# Substitutions in a minibinder against a DJ-1/PfpI family protein

The binder covered a surface of short helices and adjoining loops on a DJ-1/PfpI family protein from a Planctomycetota bacterium. Acidic side chains lay there beside a nonpolar patch of proline, leucine and alanine. The starting design, an 88-residue minibinder, met this surface with its second and third helices.

Target sequence: MTHPTCLVLLNPGAEEIETMAVADILVRAGVSVTIAATAGGAIRGSRELPLAADTTLPEVADDPFDCIYLPGGMGSADHACNDLAVQNIIAKQLAGSGILAIICASPKALLPKGLGKGRTVTCYPALRDLVEPEVGKWLDQPVVWDGNLVTSQGPGTAMELGFHLAARLCGVEVAQQVAKDMLLTWAPA

Starting design: MRFRLRRIRGRLGRRGLRRYLREYFRERRRRYIERAIEDLAELWAEIVAAGKAGDPAAIAFFNQNVQNYIDYYNAMVAWQNAVLEALQ

Co-folded model of the target and the binder:
Amino acid sequence: MTHPTCLVLLNPGAEEIETMAVADILVRAGVSVTIAATAGGAIRGSRELPLAADTTLPEVADDPFDCIYLPGGMGSADHACNDLAVQNIIAKQLAGSGILAIICASPKALLPKGLGKGRTVTCYPALRDLVEPEVGKWLDQPVVWDGNLVTSQGPGTAMELGFHLAARLCGVEVAQQVAKDMLLTWAPA
Amino acid sequence: MRFRLRRIRGRLGRRGLRRYLREYFRERRRRYIERAIEDLAELWAEIVAAGKAGDPAAIAFFNQNVQNYIDYYNAMVAWQNAVLEALQ
Repeated sequence: MTHPTCLVLLNPGAEEIETMAVADILVRAGVSVTIAATAGGAIRGSRELPLAADTTLPEVADDPFDCIYLPGGMGSADHACNDLAVQNIIAKQLAGSGILAIICASPKALLPKGLGKGRTVTCYPALRDLVEPEVGKWLDQPVVWDGNLVTSQGPGTAMELGFHLAARLCGVEVAQQVAKDMLLTWAPA
Repeated sequence: MRFRLRRIRGRLGRRGLRRYLREYFRERRRRYIERAIEDLAELWAEIVAAGKAGDPAAIAFFNQNVQNYIDYYNAMVAWQNAVLEALQ
């Protein structure tokens, strides 16, 4: 018996709610979550709160994951755009069969390698003008799936993204039970 | 990924486990260096193909990523050494 796996790419400047809410929901769902730091030293999120990682990116860069999750935050998104190791990991994940999940400002990380071409996505709405010309279609929806790519809009949509991921990785009934245990109601679509 | 230490722990004792992990970490370091070289060579080839080999911004971006890979390598080595020290 194996558990689904998720790698969280923890960049400097990551949005704290988006990082922890999705990771929390996935752990509750039974997913084996690994948080990997993409910079040396202590990482602080977009609100200057300390965030801790399990390991460093090189330790997991060659391992397969059922899901790779890139939290938002403008600093996190900028880091992901400019770090070749992160760019290569997200490109490899998207080209394979595992899920690539990206939220908030971080869908801009699809742009440096043209990974968004022909894709249907969303992002933090203030970044629509940047992202929309470089993708197939932009939708004003909290969570948007396009094959193995899923995108979401911001901290207010992070839990919904988490439940979508839990459902895809572990089953709809598991996701609904996790939501209930968290005093929420969630249903697909 | 963490080692699945449970799979090898039962047969090796602490000294044997430490030796096994040292060999395993050496191989991961080697693979990482190979990937770093491939990634950086590909980046430079893209810069050249775009006609930007003399562009200071492109050169700075390349050099920053060389440094990023070095920093990643050093962080991996430090983490691996901490694991080995915990097994002494």

All structures and changes in binding came from computation, and none was measured. In each round a script made a substitution in the best design so far, called the template.

## 1. F61M

F61, on binder helix 3, rested against target N82 and was replaced by methionine. The substitution was worth a look because it impaired predicted binding. M61 made no steady contact with the target, although binder R31 gained a salt bridge to target D62. The flat ring probably lay against N82 better than a flexible chain could. The template kept F61.

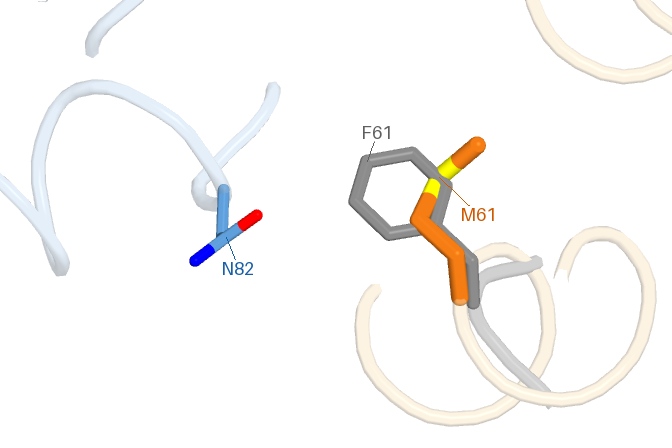
F61M beside target N82, with the old side chain in gray, the new one in orange and the target in blue. Only one of the repeated predictions is pictured each time, with dashes for its possible hydrogen bonds; only those that persist from model to model count as bonds in the text.

## 2. E46G

E46, on binder helix 2, only grazed target K113. Once E46G was made, the modelled interaction stayed about as it was in the template. Glycine had no lasting target contact, suggesting that the glancing approach of opposite charges had contributed little. The substitution was not carried forward.

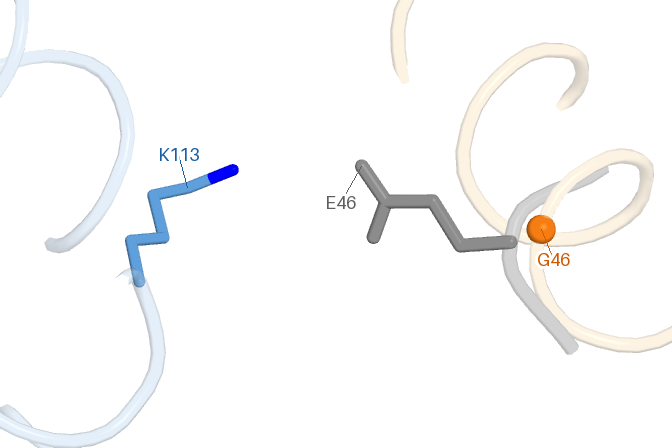
E46G, shown with target K113.

## 3. N65Q

N65, on binder helix 3, hydrogen-bonded to the backbone of target N82 and L84 and lay against L84. With N65Q, predicted binding improved.

Glutamine kept the same partners. Elsewhere, binder M1, F3 and R35 gained packing against target E59, H3 and A61, respectively, while binder M76 and Q80 lost theirs against E59. The extra methylene may have let the amide reach the backbone more comfortably, though the local contacts did not explain the gain. This design became the template.

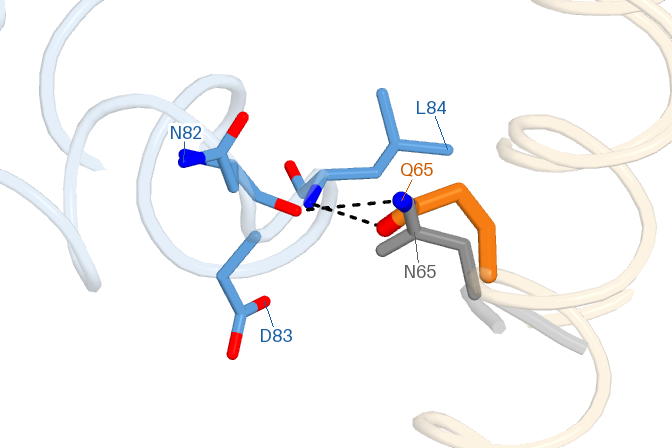
N65Q with target N82, D83 and L84.

## 4. Y72R

Y72, on binder helix 3, hydrogen-bonded to target D83 and the T38 backbone, and packed among T38, L57, P58, D83 and A85. Y72R was computed against the template, and the outcome was negative for binding.

Arginine kept the T38 bond and formed a salt bridge with D83, but packed only against P58. Among other shifts, binder M1 and F3 lost their packing on the target. Complementary charge was evidently not enough, perhaps because a long, charged side chain was costly to fit and strip of water here. The template was unchanged.

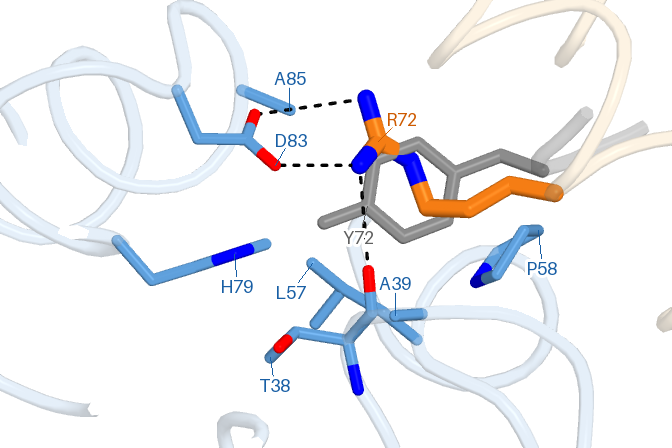
Y72R among target residues including T38, L57, P58, D83 and A85.

## 5. R28K

R28, on binder helix 2, formed a salt bridge with target D63, leaned on E59 and hydrogen-bonded to the E59 backbone. Following R28K, the binder was expected to hold the target about as tightly as the template did. Lysine reproduced those contacts, although packing lapsed between binder M1 and target E59 and between binder R35 and target D62. Either long, positive side chain appeared to suit this acidic stretch. R28 stayed.

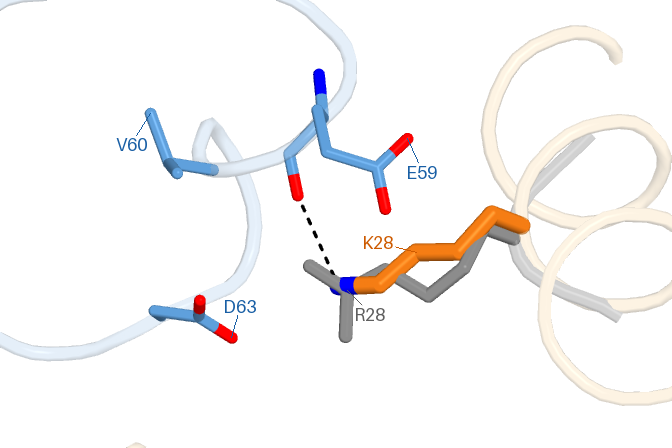
R28K with target E59, V60 and D63.

## 6. Q65M

Binder Q65, which touched target L84 and hydrogen-bonded to the N82 and L84 backbone, was changed to methionine. Of note, this greatly weakened predicted affinity. The binder could no longer be placed reliably on the target, so no new contacts could be read. Methionine is similar to glutamine in size but lacks its amide, which pointed to the backbone hydrogen bonds as the likely requirement. The template kept Q65.

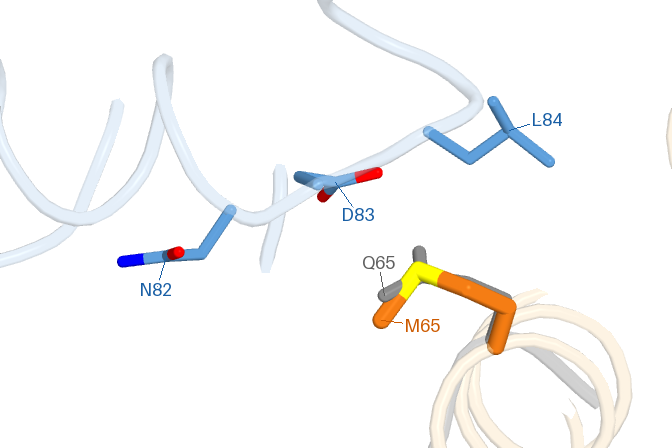
Q65M with target N82, D83 and L84.

## 7. Y72Q

Binder Y72, with its broad packing and its hydrogen bonds to target D83 and the T38 backbone, was replaced by glutamine. The substitution merited a look because it improved predicted binding.

Q72 retained the hydrogen bonds and packed only against P58. Binder Y32 also reached target A61, while binder R35 lost packing against D62. Since glutamine gave up the same packing as arginine had, the position seemed to reward a compact, neutral hydrogen-bonding group more than bulk. Y72Q joined N65Q in the template.

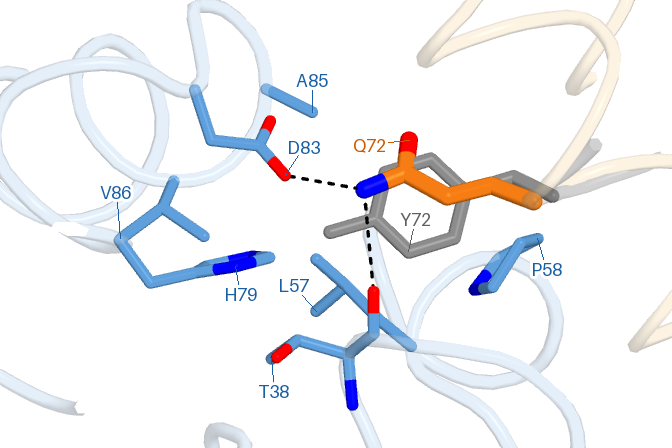
Y72Q among target residues including T38, L57, P58, D83 and A85.

## 8. Y32W

Y32, on binder helix 2, lay against target P58 and A61. Once Y32W was made, the modelled interaction was strengthened.

Tryptophan kept those contacts and extended to target A85. Binder Y69 gained a hydrogen bond to the A85 backbone, and binder R35 no longer sat near the like charge of target K92, although binder R28 lost a salt bridge to E59. The larger ring probably covered the nonpolar patch between the target's helices more fully. Y32W was carried forward.

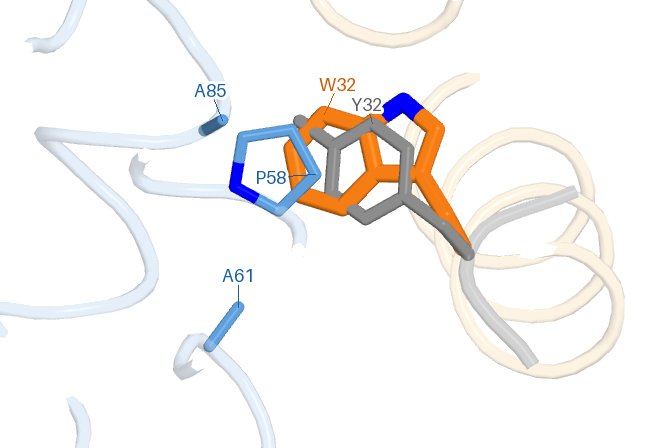
Y32W with target P58, A61 and A85.

## 9. D39P

D39, on binder helix 2, hydrogen-bonded to target N88 and touched L84. With D39P, predicted binding weakened. Proline packed against L84 and N88 without the hydrogen bond, and binder R35 and Y69 lost their bonds to the target backbone at A61 and A85. Proline also lacks the backbone NH that a helix relies on, so local distortion may have added to the cost. D39 was retained.

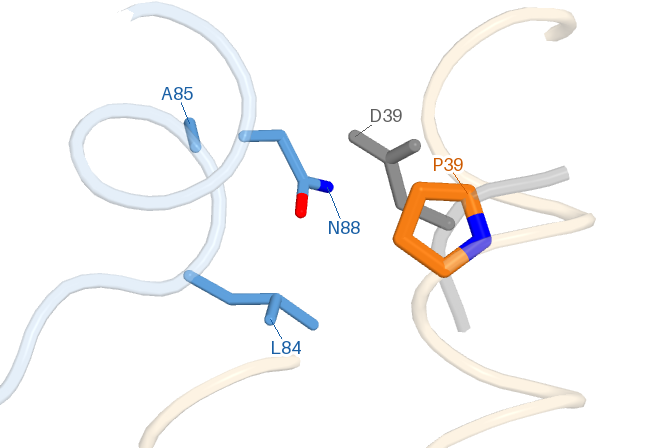
D39P with target L84, A85 and N88.

## 10. N68R

N68, on binder helix 3, made only faint contact with target N82 and D83. Computed against the template, N68R came out essentially flat for binding. Arginine settled against D83 but formed no salt bridge, and the added packing may have been too small to matter. The template stayed as it was.

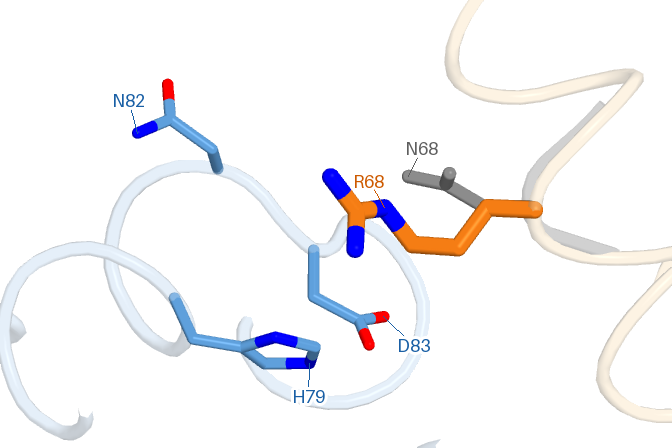
N68R with target H79, N82 and D83.

## 11. Q72W

Binder Q72 hydrogen-bonded to target D83 and the T38 backbone and rested on P58. Following Q72W, the binder was predicted to bind far less tightly.

Tryptophan packed against target A37, T38, A39, L57 and P58, but the hydrogen bonds were gone. Binder W32 lost contact with target A85, and binder Y69 and W79 lost their bonds to the backbone of A85 and D54. The bulky ring probably left the polar partners unsatisfied while displacing other parts of the interface. The template kept Q72.

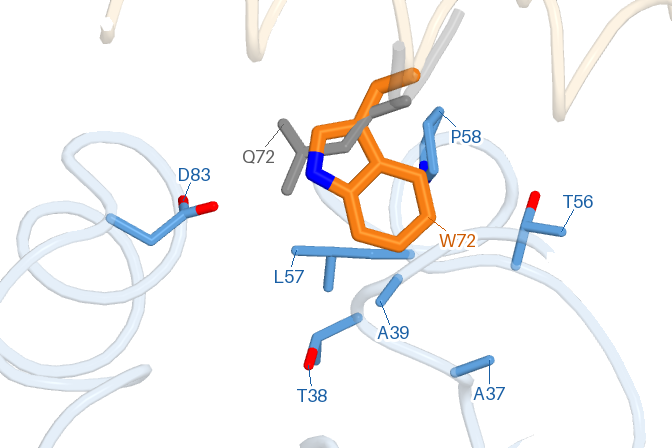
Q72W among target residues including A37, T38, A39, L57, P58 and D83.

## 12. W32V

Binder W32, which spanned target P58, A61 and A85, was changed to valine. The substitution was noted to weaken predicted affinity. V32 reached only P58. Binder R35 and Y69 lost their hydrogen bonds to the target backbone, and binder D39 came off target L84. The order of tryptophan, then tyrosine, then valine suggested that reach across the patch mattered more than nonpolar character alone. W32 stayed.

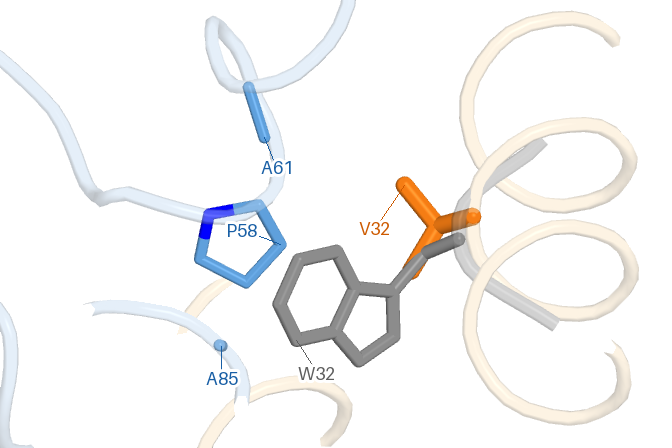
W32V with target P58, A61 and A85.

## 13. R28K

Binder R28 still engaged target E59 and D63 when lysine was tried again, now alongside Q72 and W32. The repeat was worth a look because it hardly moved predicted binding. K28 preserved the D63 salt bridge and the packing and backbone bond at E59, supporting the inference that either basic residue could serve. The template retained R28.

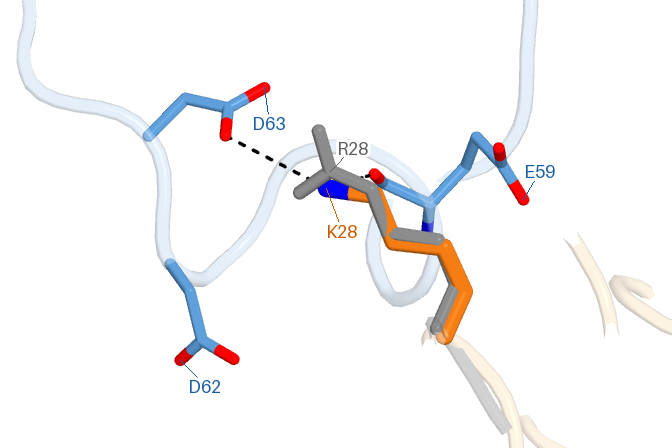
R28K with target E59, D62 and D63.

## 14. Y69S

Y69, on binder helix 3, covered target L84 and A85 and hydrogen-bonded to the A85 backbone. Once Y69S was made, the predicted interaction was undermined. Serine found no stable partner on the target, and binder R31 lost its packing against target D62. Although serine also carries a hydroxyl, it was presumably too short to replace either the bond or the ring. Y69 was kept.

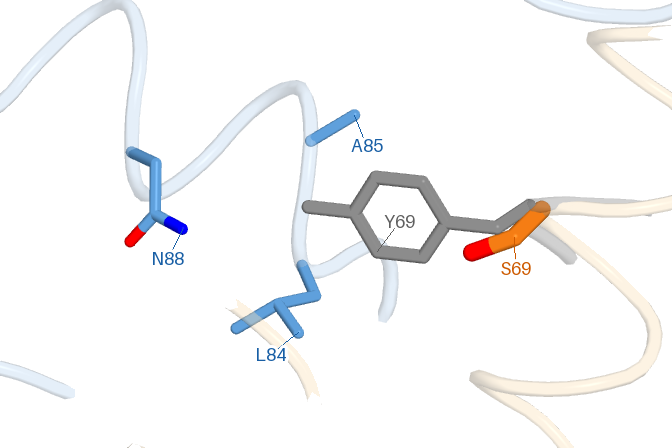
Y69S with target L84, A85 and N88.

## 15. E46A

Binder E46 still only brushed target K113. With E46A, predicted binding held roughly steady. Alanine, like glycine, made no persistent target contact, so this side chain seemed to contribute little to the interface. The template was unchanged.

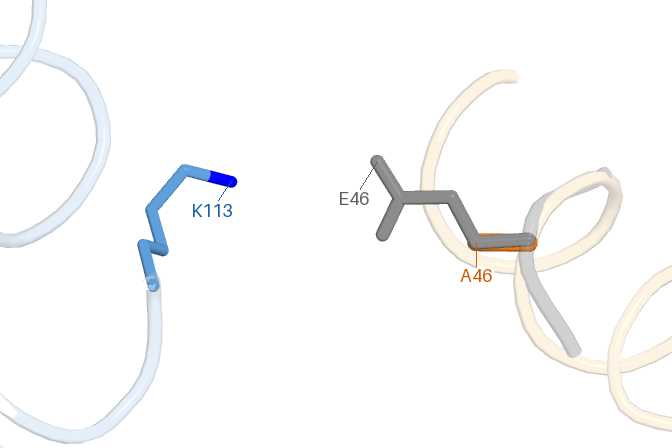
E46A, shown with target K113.

## The resulting design

The best design overall was the template from round 8, carrying N65Q, Y72Q and Y32W. Its predicted binding was far better than that of the starting design, and its interface was modelled with confidence.

Final sequence: MRFRLRRIRGRLGRRGLRRYLREYFRERRRRWIERAIEDLAELWAEIVAAGKAGDPAAIAFFNQQVQNYIDQYNAMVAWQNAVLEALQ

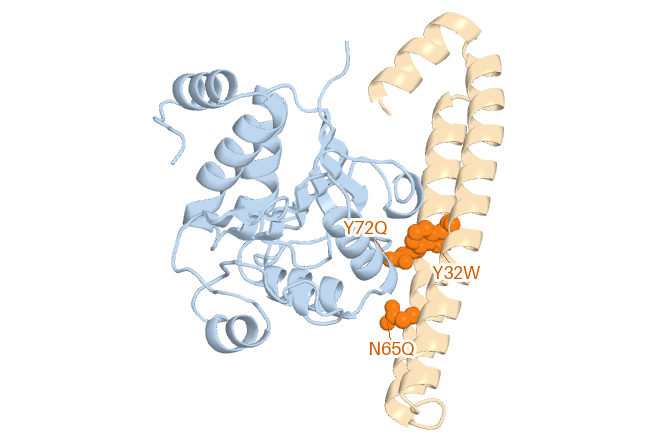
The whole final complex, with the target in pale blue, the binder in pale orange and the side chains that differ from the start as orange spheres.

## What this target wants from a binder

The predictions favored neutral amides where helix 3 met the target's polar groups. Glutamine did best at binder position 65, facing the backbone of target N82 and L84, and at position 72, facing target D83 and the T38 backbone. Over the nonpolar patch they favored large aromatic residues, with binder W32 across target P58, A61 and A85, and binder Y69 on L84 and A85.

Around this core, binder F61 was preferred to methionine, and binder D39, with its hydrogen bond to target N88, was preferred to proline. Arginine and lysine served about equally at binder position 28, opposite target E59 and D63, while positions 46 and 68 tolerated the substitutions tried. Binder R2 and R35 formed salt bridges with target D54 and D62, and binder W79 lay across T55, T56 and E59, but these positions were never varied.

The largest predicted losses came from removing the amide at binder position 65 and placing tryptophan at 72. The predictions also argued against arginine at 72, small side chains at 32 or 69, and proline at 39. An opposite charge or broader packing did not by itself improve modelled binding, and each substitution that was carried forward kept any hydrogen bonds its position already made to the target.